# Substitutions in a helical minibinder against a Blastocystis J domain-containing protein

The target is a J domain-containing protein from Blastocystis, possibly one domain of it: MDDYYAILGVQRSDNVDTIKKAYRKLALTCHPDKGYSTEKFQLVNKAWDVLSDPVKRANYDKQYFADVDVVAQEIFPFSEFDYRSDDACYTHYCRCGGKFEIYEEEVAEKIEYVQCSECSLVCQIVYSS

The starting design is a 71-residue minibinder: SKRRRRRIRRKLRRAKRYIRYNKQLYKIFDQAAKSASSARVYIRLKRVRDIYRQLYIRAIKKYNRVKKKLQ

The predicted pose of the binder on its target:
């Protein structure tokens, strides 16, 4: 299986904006009109097609880098969440600038995992005893 | 009002993408768990699968919550 991160010269941890910049640079310099092979240009475009779509990227990562199962990247005690009456929910900042939201009925159910509204990062919520 | 409705519809499209994303990851890890080579790998993949199942259900609830705002 091809290593799409290596093809684009990026790291597995890079965000899509970084990957996009690398793709654009390669697409301009690897064009067949500049003496590079059509095969390399096709690989660059394939790598971008897969890594630019969050679902395709997640599926590729699972197949290529086996046993990556770190779902929650942050752990917050529920006491760190702030109540927002406008939306009837509790919120916590995400490192991307977005927020994690949990609704009152979800707190009653003690939901442990929530996604950021902007970047799909997952946090685990710890409820005190 | 047109600006408010456009913003809500954008939120609906994003919520719908999260539904698809979480459902697909659930399916990927469910299939991987069924093909696991050891009990330890199976338990790990099943745990990841179950987390995405819960995120999928939650994304549906969020979609419906936002949809109510359009009436």
């Amino acid at each position: 299986m091809d290593d799409y991160y290596a093809i684009l010269g990026v790291q597995r941890s890079d965000n899509v904006d970084t990957i996009k910049k690398a793709y654009r640079k390669l697409a301009l310099t690897c064009h067949p009109d500049k003496g590079y092979s059509t095969e390399k240009f096709q690989l660059v475009n394939k790598a971008w097609d897969v890594l630019s779509d969050p679902v395709k990227r997640a599926n590729y990562d699972k197949q290529y880098f086996a046993d990556v199962d770190v779902v929650a990247q942050e752990i917050f005690p529920f006491s760190e969440f702030d109540y927002r009456s406008d939306d009837a929910c509790y919120t916590h900042y995400c490192r991307c600038g977005g927020k994690f939201e949990i609704y009152e009925e979800e707190v009653a159910e003690k939901i442990e995992y929530v996604q950021c509204s902007e970047c799909s990062l997952v946090c685990q919520i710890v409820y005190s005893s | 009002s047109k600006r408010r409705r456009r913003r809500i519809r954008r939120k609906l499209r994003r919520a719908k993408r999260y539904i698809r994303y979480n459902k697909q990851l659930y399916k990927i890890f469910d299939q991987a768990a069924k093909s696991a080579s050891s009990a330890r790998v199976y338990i790990r993949l099943k745990r990841v699968r179950d987390i995405y199942r819960q995120l999928y259900i939650r994304a549906i609830k969020k979609y419906n919550r936002v949809k109510k705002k359009l009436q």

The site combines target helices, strands and loops, mixing acidic side chains such as Glu101, Glu105, Glu106 and Glu118 with nonpolar ones such as Val71, Tyr113 and Val114. The binder meets it with two helices rich in arginine and lysine.

Every structure and binding outcome here is computed, not measured. Each variant is built on the incumbent, the best design so far, and compared with it.

## Methionine in place of Arg14, tyrosine in place of Phe29

Both positions lie in the binder's first helix. Arg14 forms a salt bridge with the target's Glu118, while Phe29 has no lasting contact. Predicted binding is essentially unchanged, and the starting design stays. Met14 only grazes the target's Ser117 and Glu118, and Tyr29 finds no partner. New packing by the binder's Tyr18 and Arg44 may offset the missing bridge.

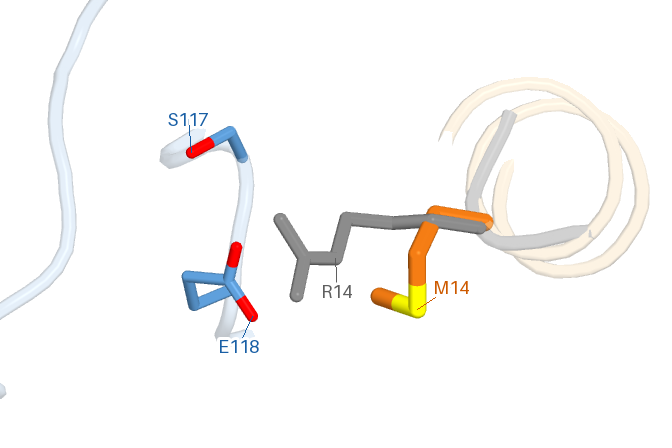
Methionine in place of Arg14 near the target's Ser117 and Glu118, with the old side chain gray, the new one orange and target residues blue. In every panel, a dashed line is a polar contact in that particular model; the text goes by what most predictions agree on, which may be fewer bonds.

## Isoleucine in place of Arg44

Arg44, in the binder's second helix, has no consistent target contact in the starting design. The variant performs about equally in silico and is not kept. Ile44 is also unengaged, so there seems little to gain or lose.

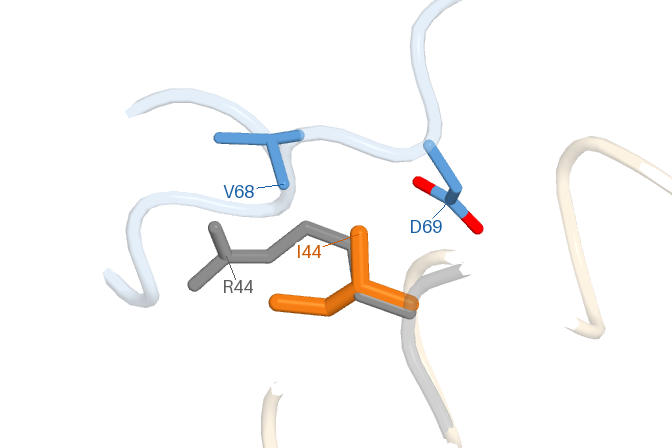
Isoleucine in place of Arg44, with the target's Val68 and Asp69.

## Valine in place of Gln54, arginine in place of Lys62

In the second helix, Gln54 brushes the target's Ile111 and Lys62 pairs with its Glu101. Predicted affinity falls. Val54 makes no stable contact, while Arg62 hydrogen-bonds to the target's Glu101 backbone, packs against Tyr103 and bridges to Glu106. The pose shifts, and the binder's Arg58 loses its hold on that same backbone and on Val114. The longer side chain may be displacing its neighbour, although the valine could also contribute.

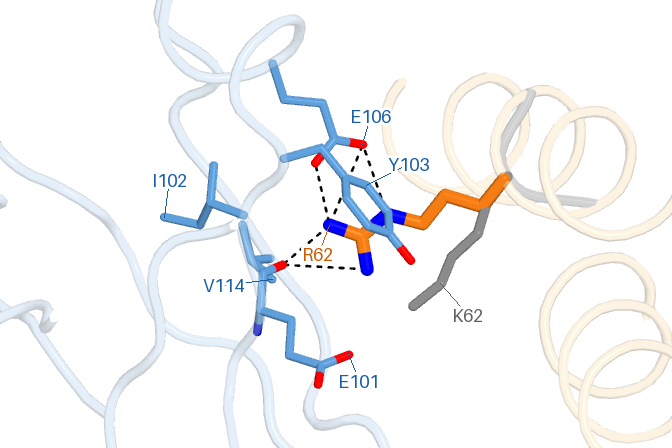
Arginine in place of Lys62, with the target's Glu101, Tyr103, Glu106 and Val114.

## Lysine in place of Val41, glutamate in place of Asn64

Neither of these second-helix residues engages the target. Predicted binding is improved, and this variant becomes the incumbent. The new side chains make no steady contact either, but the first helix gains some: Arg14 bridges to the target's Asp17, and the binder's Arg17 reaches Val16 and the Ser52 backbone. The effect is presumably indirect and cannot be assigned to either substitution.

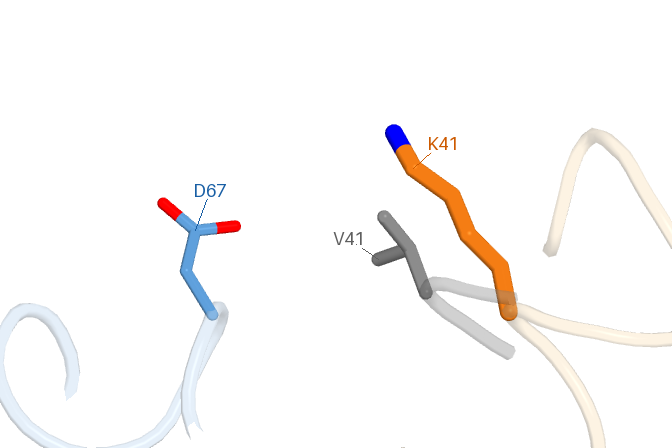
Lysine in place of Val41, with the target's Asp67.

## Tyrosine in place of Arg44, isoleucine in place of Arg65

In the new incumbent, Arg44 pairs with the target's Asp69. Arg65, late in the second helix, lies against the target's Tyr103 and bridges to Glu105. By the model, this variant is far less likely to bind. Tyr44 holds no contact, Ile65 scarcely reaches Glu105, and the pose moves. Removing positive charges that face acidic partners is a plausible cause, though their shares cannot be separated.

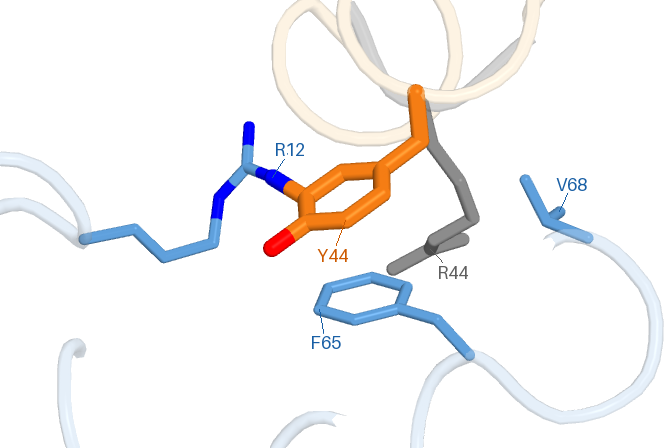
Tyrosine in place of Arg44, with the target's Phe65 and Val68.

## Threonine in place of Tyr21

From the first helix, Tyr21 rests on the target's Pro54, Arg57, Ala58 and Asp61, and hydrogen-bonds to that aspartate. The variant underperforms in silico. Thr21 keeps none of these contacts, and the binder's Arg14 and Arg17 lose their recent gains. Threonine is probably too short to replace a ring that both covers the target helix and carries a hydroxyl to Asp61.

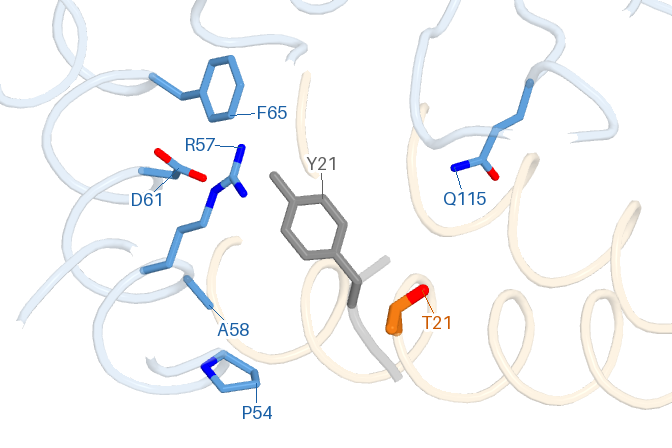
Threonine in place of Tyr21, with the target's Pro54, Arg57, Ala58 and Asp61.

## Leucine in place of Val48

Val48, in the second helix, packs against Val71 in a target loop. Predicted binding is reduced. Leu48 still meets Val71, but the binder's Tyr18 and Arg20 lose packing on the target's Ser117 and Val55. The larger nonpolar group finds no extra partner and may disturb how the helices sit.

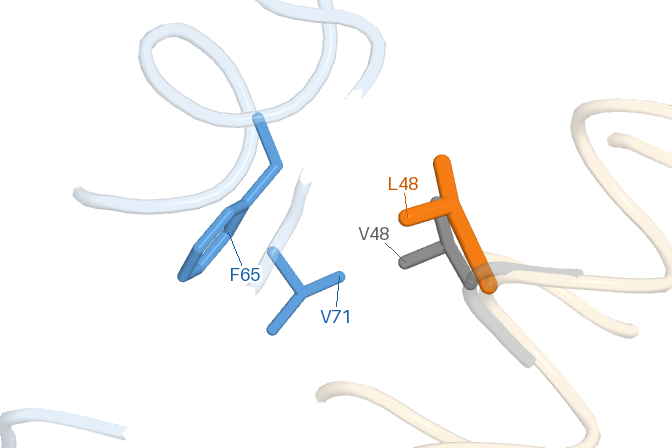
Leucine in place of Val48, with the target's Phe65 and Val71.

## Leucine in place of Arg14

Arg14 now bridges to both Asp17 and Glu118 of the target. Predicted affinity falls sharply. Leu14 only skims the target's Ser117, the pose shifts, and the binder's Arg17 lets go of Val16, Ser52 and Pro54. Since the earlier variant with methionine was tolerated, lost charge is unlikely to be the whole explanation; leucine's branched shape may fit poorly here.

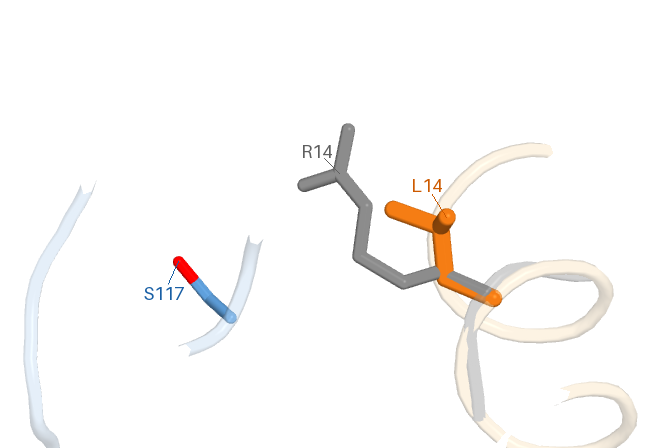
Leucine in place of Arg14, with the target's Ser117.

## Tyrosine in place of Arg44, asparagine in place of Arg65

These arginines bridge to the target's Asp69 and Glu105 respectively, with Arg65 also covering Tyr103. The variant badly underperforms in silico. Tyr44 does pack on Asp69 this time, but Asn65 is out of contact. A short polar group apparently replaces Arg65 no better than a nonpolar one, although Tyr44 accompanies both.

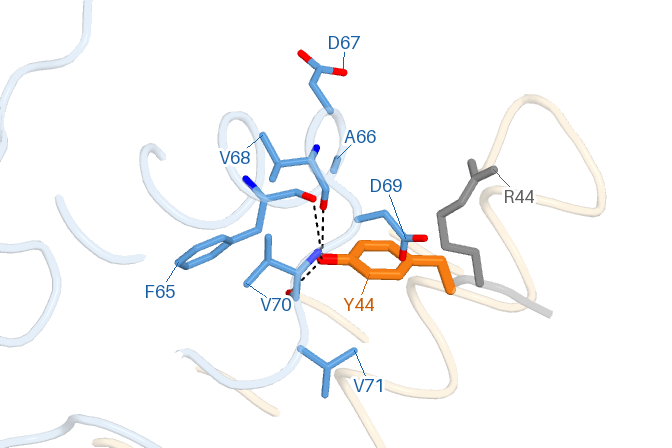
Tyrosine in place of Arg44, beside the target's Phe65 to Val71, including Asp69.

## Isoleucine in place of Tyr21 and of Arg65

Tyr21 spans the target helix from Pro54 to Asp61, while Arg65 holds the target's Tyr103 and Glu105. Predicted binding is greatly reduced. Ile21 retains only Pro54, and Ile65 has no lasting partner. Every variant lacking Arg65 has fared very poorly, which suggests that its reach and charge matter, but none changes it alone.

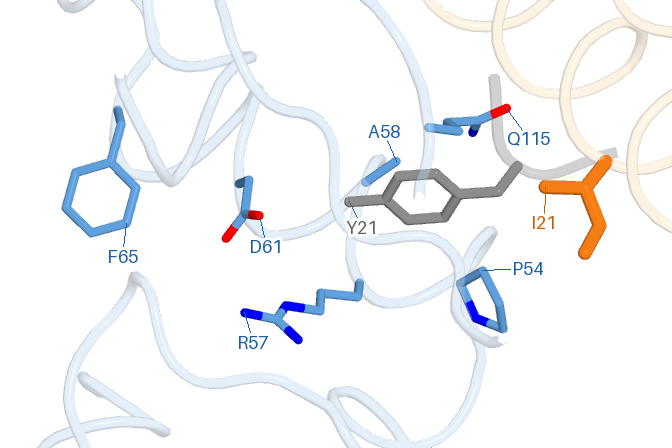
Isoleucine in place of Tyr21, with the target's Pro54, Arg57, Ala58 and Asp61.

## Valine in place of Gln24, tyrosine in place of Leu25

In the first helix, Gln24 touches the target's Val55 and Ala58 and hydrogen-bonds to Asn59. Leu25 sits against the target's Ala58, Lys62 and Phe65. Predicted affinity holds roughly level, so the incumbent stays. Val24 packs on the target's Pro54 and Val55, while Tyr25 meets Ala58 and hydrogen-bonds to Asp61. The new contacts seem to balance the old.

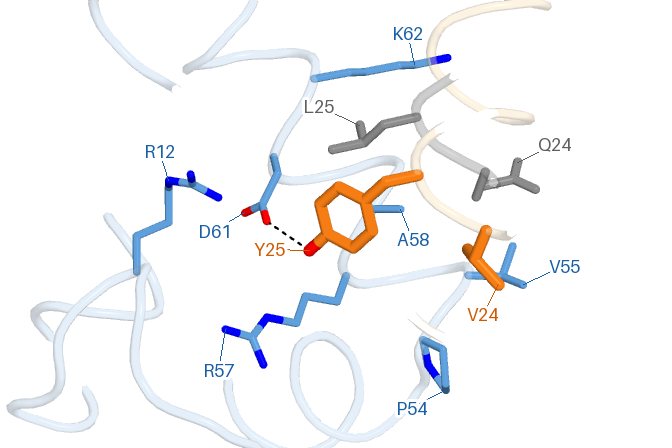
Valine in place of Gln24 and tyrosine in place of Leu25, with the target's Pro54, Val55, Ala58 and Asp61.

## Serine in place of Arg14, histidine in place of Arg44

Arg14 pairs with the target's Asp17 and Glu118, and Arg44 with its Asp69. By the model, the variant is about as likely to bind, and it is not adopted. Ser14 and His44 only brush the target's Ser117 and Val68. These salt bridges thus appear dispensable, pointing further to Arg65 in the earlier paired losses and to something specific about leucine at position 14.

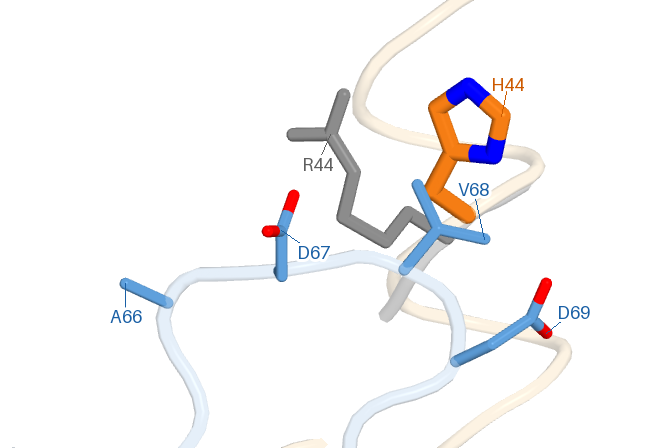
Histidine in place of Arg44, with the target's Ala66, Asp67, Val68 and Asp69.

## Arginine in place of Ala39

Ala39, early in the second helix, has no regular contact with the target. The variant outperforms the incumbent in silico and replaces it. Arg39 is likewise unengaged, so contacts do not explain the gain. Added positive charge might suit the acidic target at a distance, but that is conjecture.

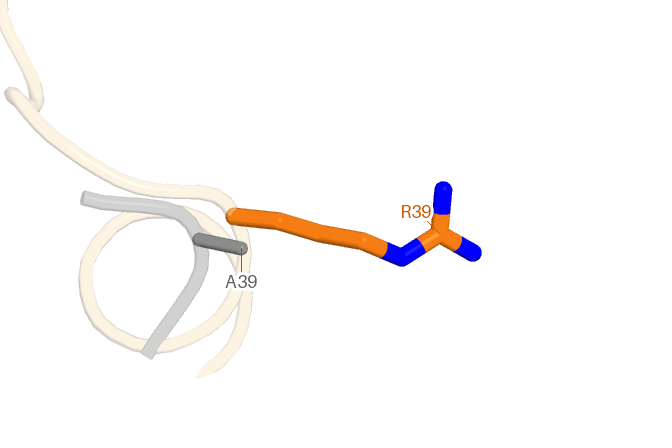
Arginine in place of Ala39, with no target residue near enough to be drawn.

## Methionine in place of Arg14, asparagine in place of Val48

Arg14 still bridges to the target's Asp17 and Glu118, and Val48 leans on its Val71. Predicted affinity rises, and both substitutions are carried forward. Met14 packs on the target's Asn15, while the binder's Arg10 picks up Glu118. Asn48 keeps the Val71 contact and adds a hydrogen bond to the target's Val68 backbone. An amide suits a loop with exposed backbone, and these gains may outweigh some lost packing on the target's Lys62 and Phe65. Neither substitution can take sole credit.

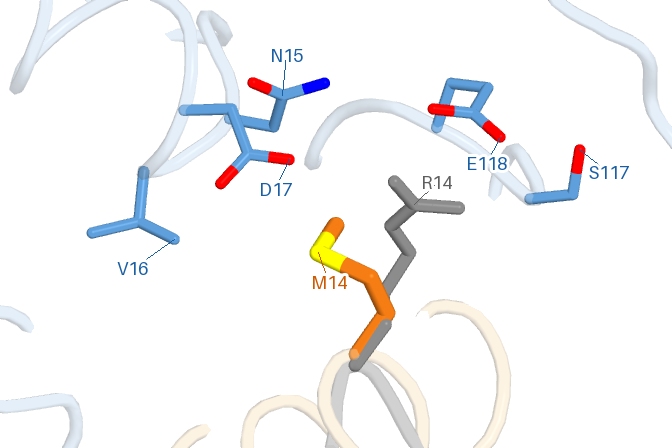
Methionine in place of Arg14, with the target's Asn15, Asp17 and Glu118.

## Proline in place of Lys62

The binder's Lys62 forms a salt bridge with the target's Glu101. Predicted binding is severely reduced, and the model cannot place the binder with confidence. Proline removes the charge and lacks the backbone hydrogen that a helix needs, so it probably distorts this part of the second helix.

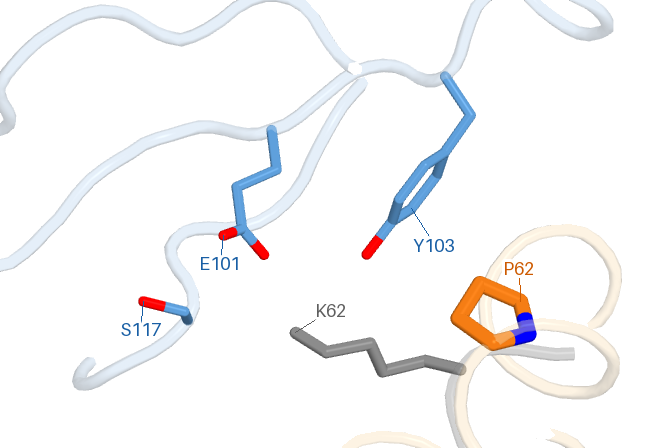
Proline in place of Lys62, overlaid on the incumbent's pose with the target's Glu101 and Tyr103.

## Methionine in place of Phe29, serine in place of Asn48

Phe29 now packs on the target's Phe65, while Asn48 holds the Val68 backbone and Val71. Predicted affinity drops steeply, and the incumbent stays. Met29 loses the aromatic contact, Ser48 only grazes the target's Asp69 and Val70, and the binder's Arg10, Met14 and Arg17 shed contacts too. Serine is probably too short to do asparagine's job, though losing the ring may matter as well.

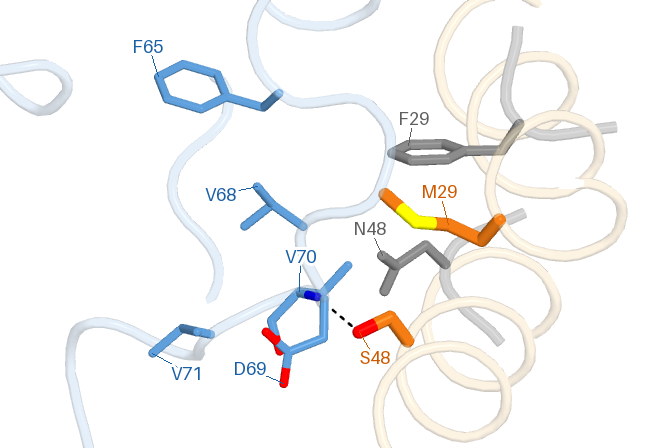
Methionine in place of Phe29 and serine in place of Asn48, with the target's Phe65, Val68, Asp69, Val70 and Val71.

## The final design

The best design overall carries Met14, Arg39, Lys41, Asn48 and Glu64: SKRRRRRIRRKLRMAKRYIRYNKQLYKIFDQAAKSASSRRKYIRLKRNRDIYRQLYIRAIKKYERVKKKLQ

It far outperforms the starting design in silico, and its interface is predicted with confidence.

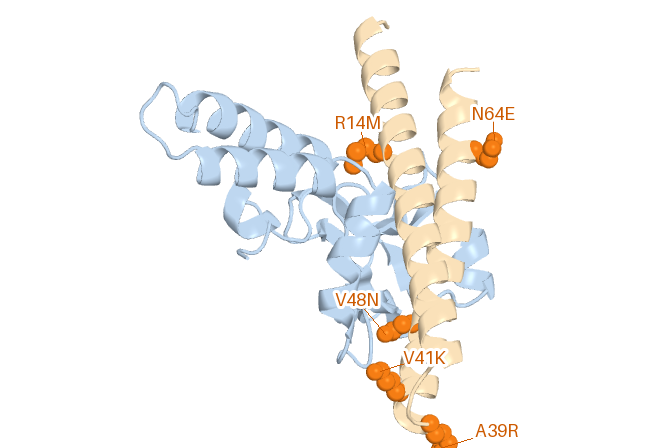
The whole final complex, with the target pale blue, the binder pale orange and side chains that differ from the start as orange spheres.

## What this target wants from a binder

On the binder's first helix, the predictions favor tyrosine at 21, covering the target helix and bonding to Asp61. Tyr18 holds the target's Gln115 to Cys119 region, and Phe29 meets Phe65. Position 14 can do without charge, as when methionine sits there and Arg10 serves the target's Asp17 and Glu118.

On the second helix, they favor long, positive side chains facing the target's Glu101, Glu105 and Glu106, supplied by Arg58, Lys62 and Arg65. Ile51, Tyr52 and Leu55 cover the nonpolar patch formed by the target's Val71, Tyr113, Val114 and Val122, although these three, like Tyr18 and Arg58, are never varied. Asparagine at 48 appears to suit the target loop by combining packing with a backbone hydrogen bond. Charged residues at 39, 41 and 64 accompany predicted gains without steady contact.

The predictions disfavor leucine at 14 or 48, shorter side chains at 21 and proline at 62. On the evidence of paired substitutions only, they also argue against replacing Arg65, combining Val54 with Arg62, or combining Met29 with Ser48.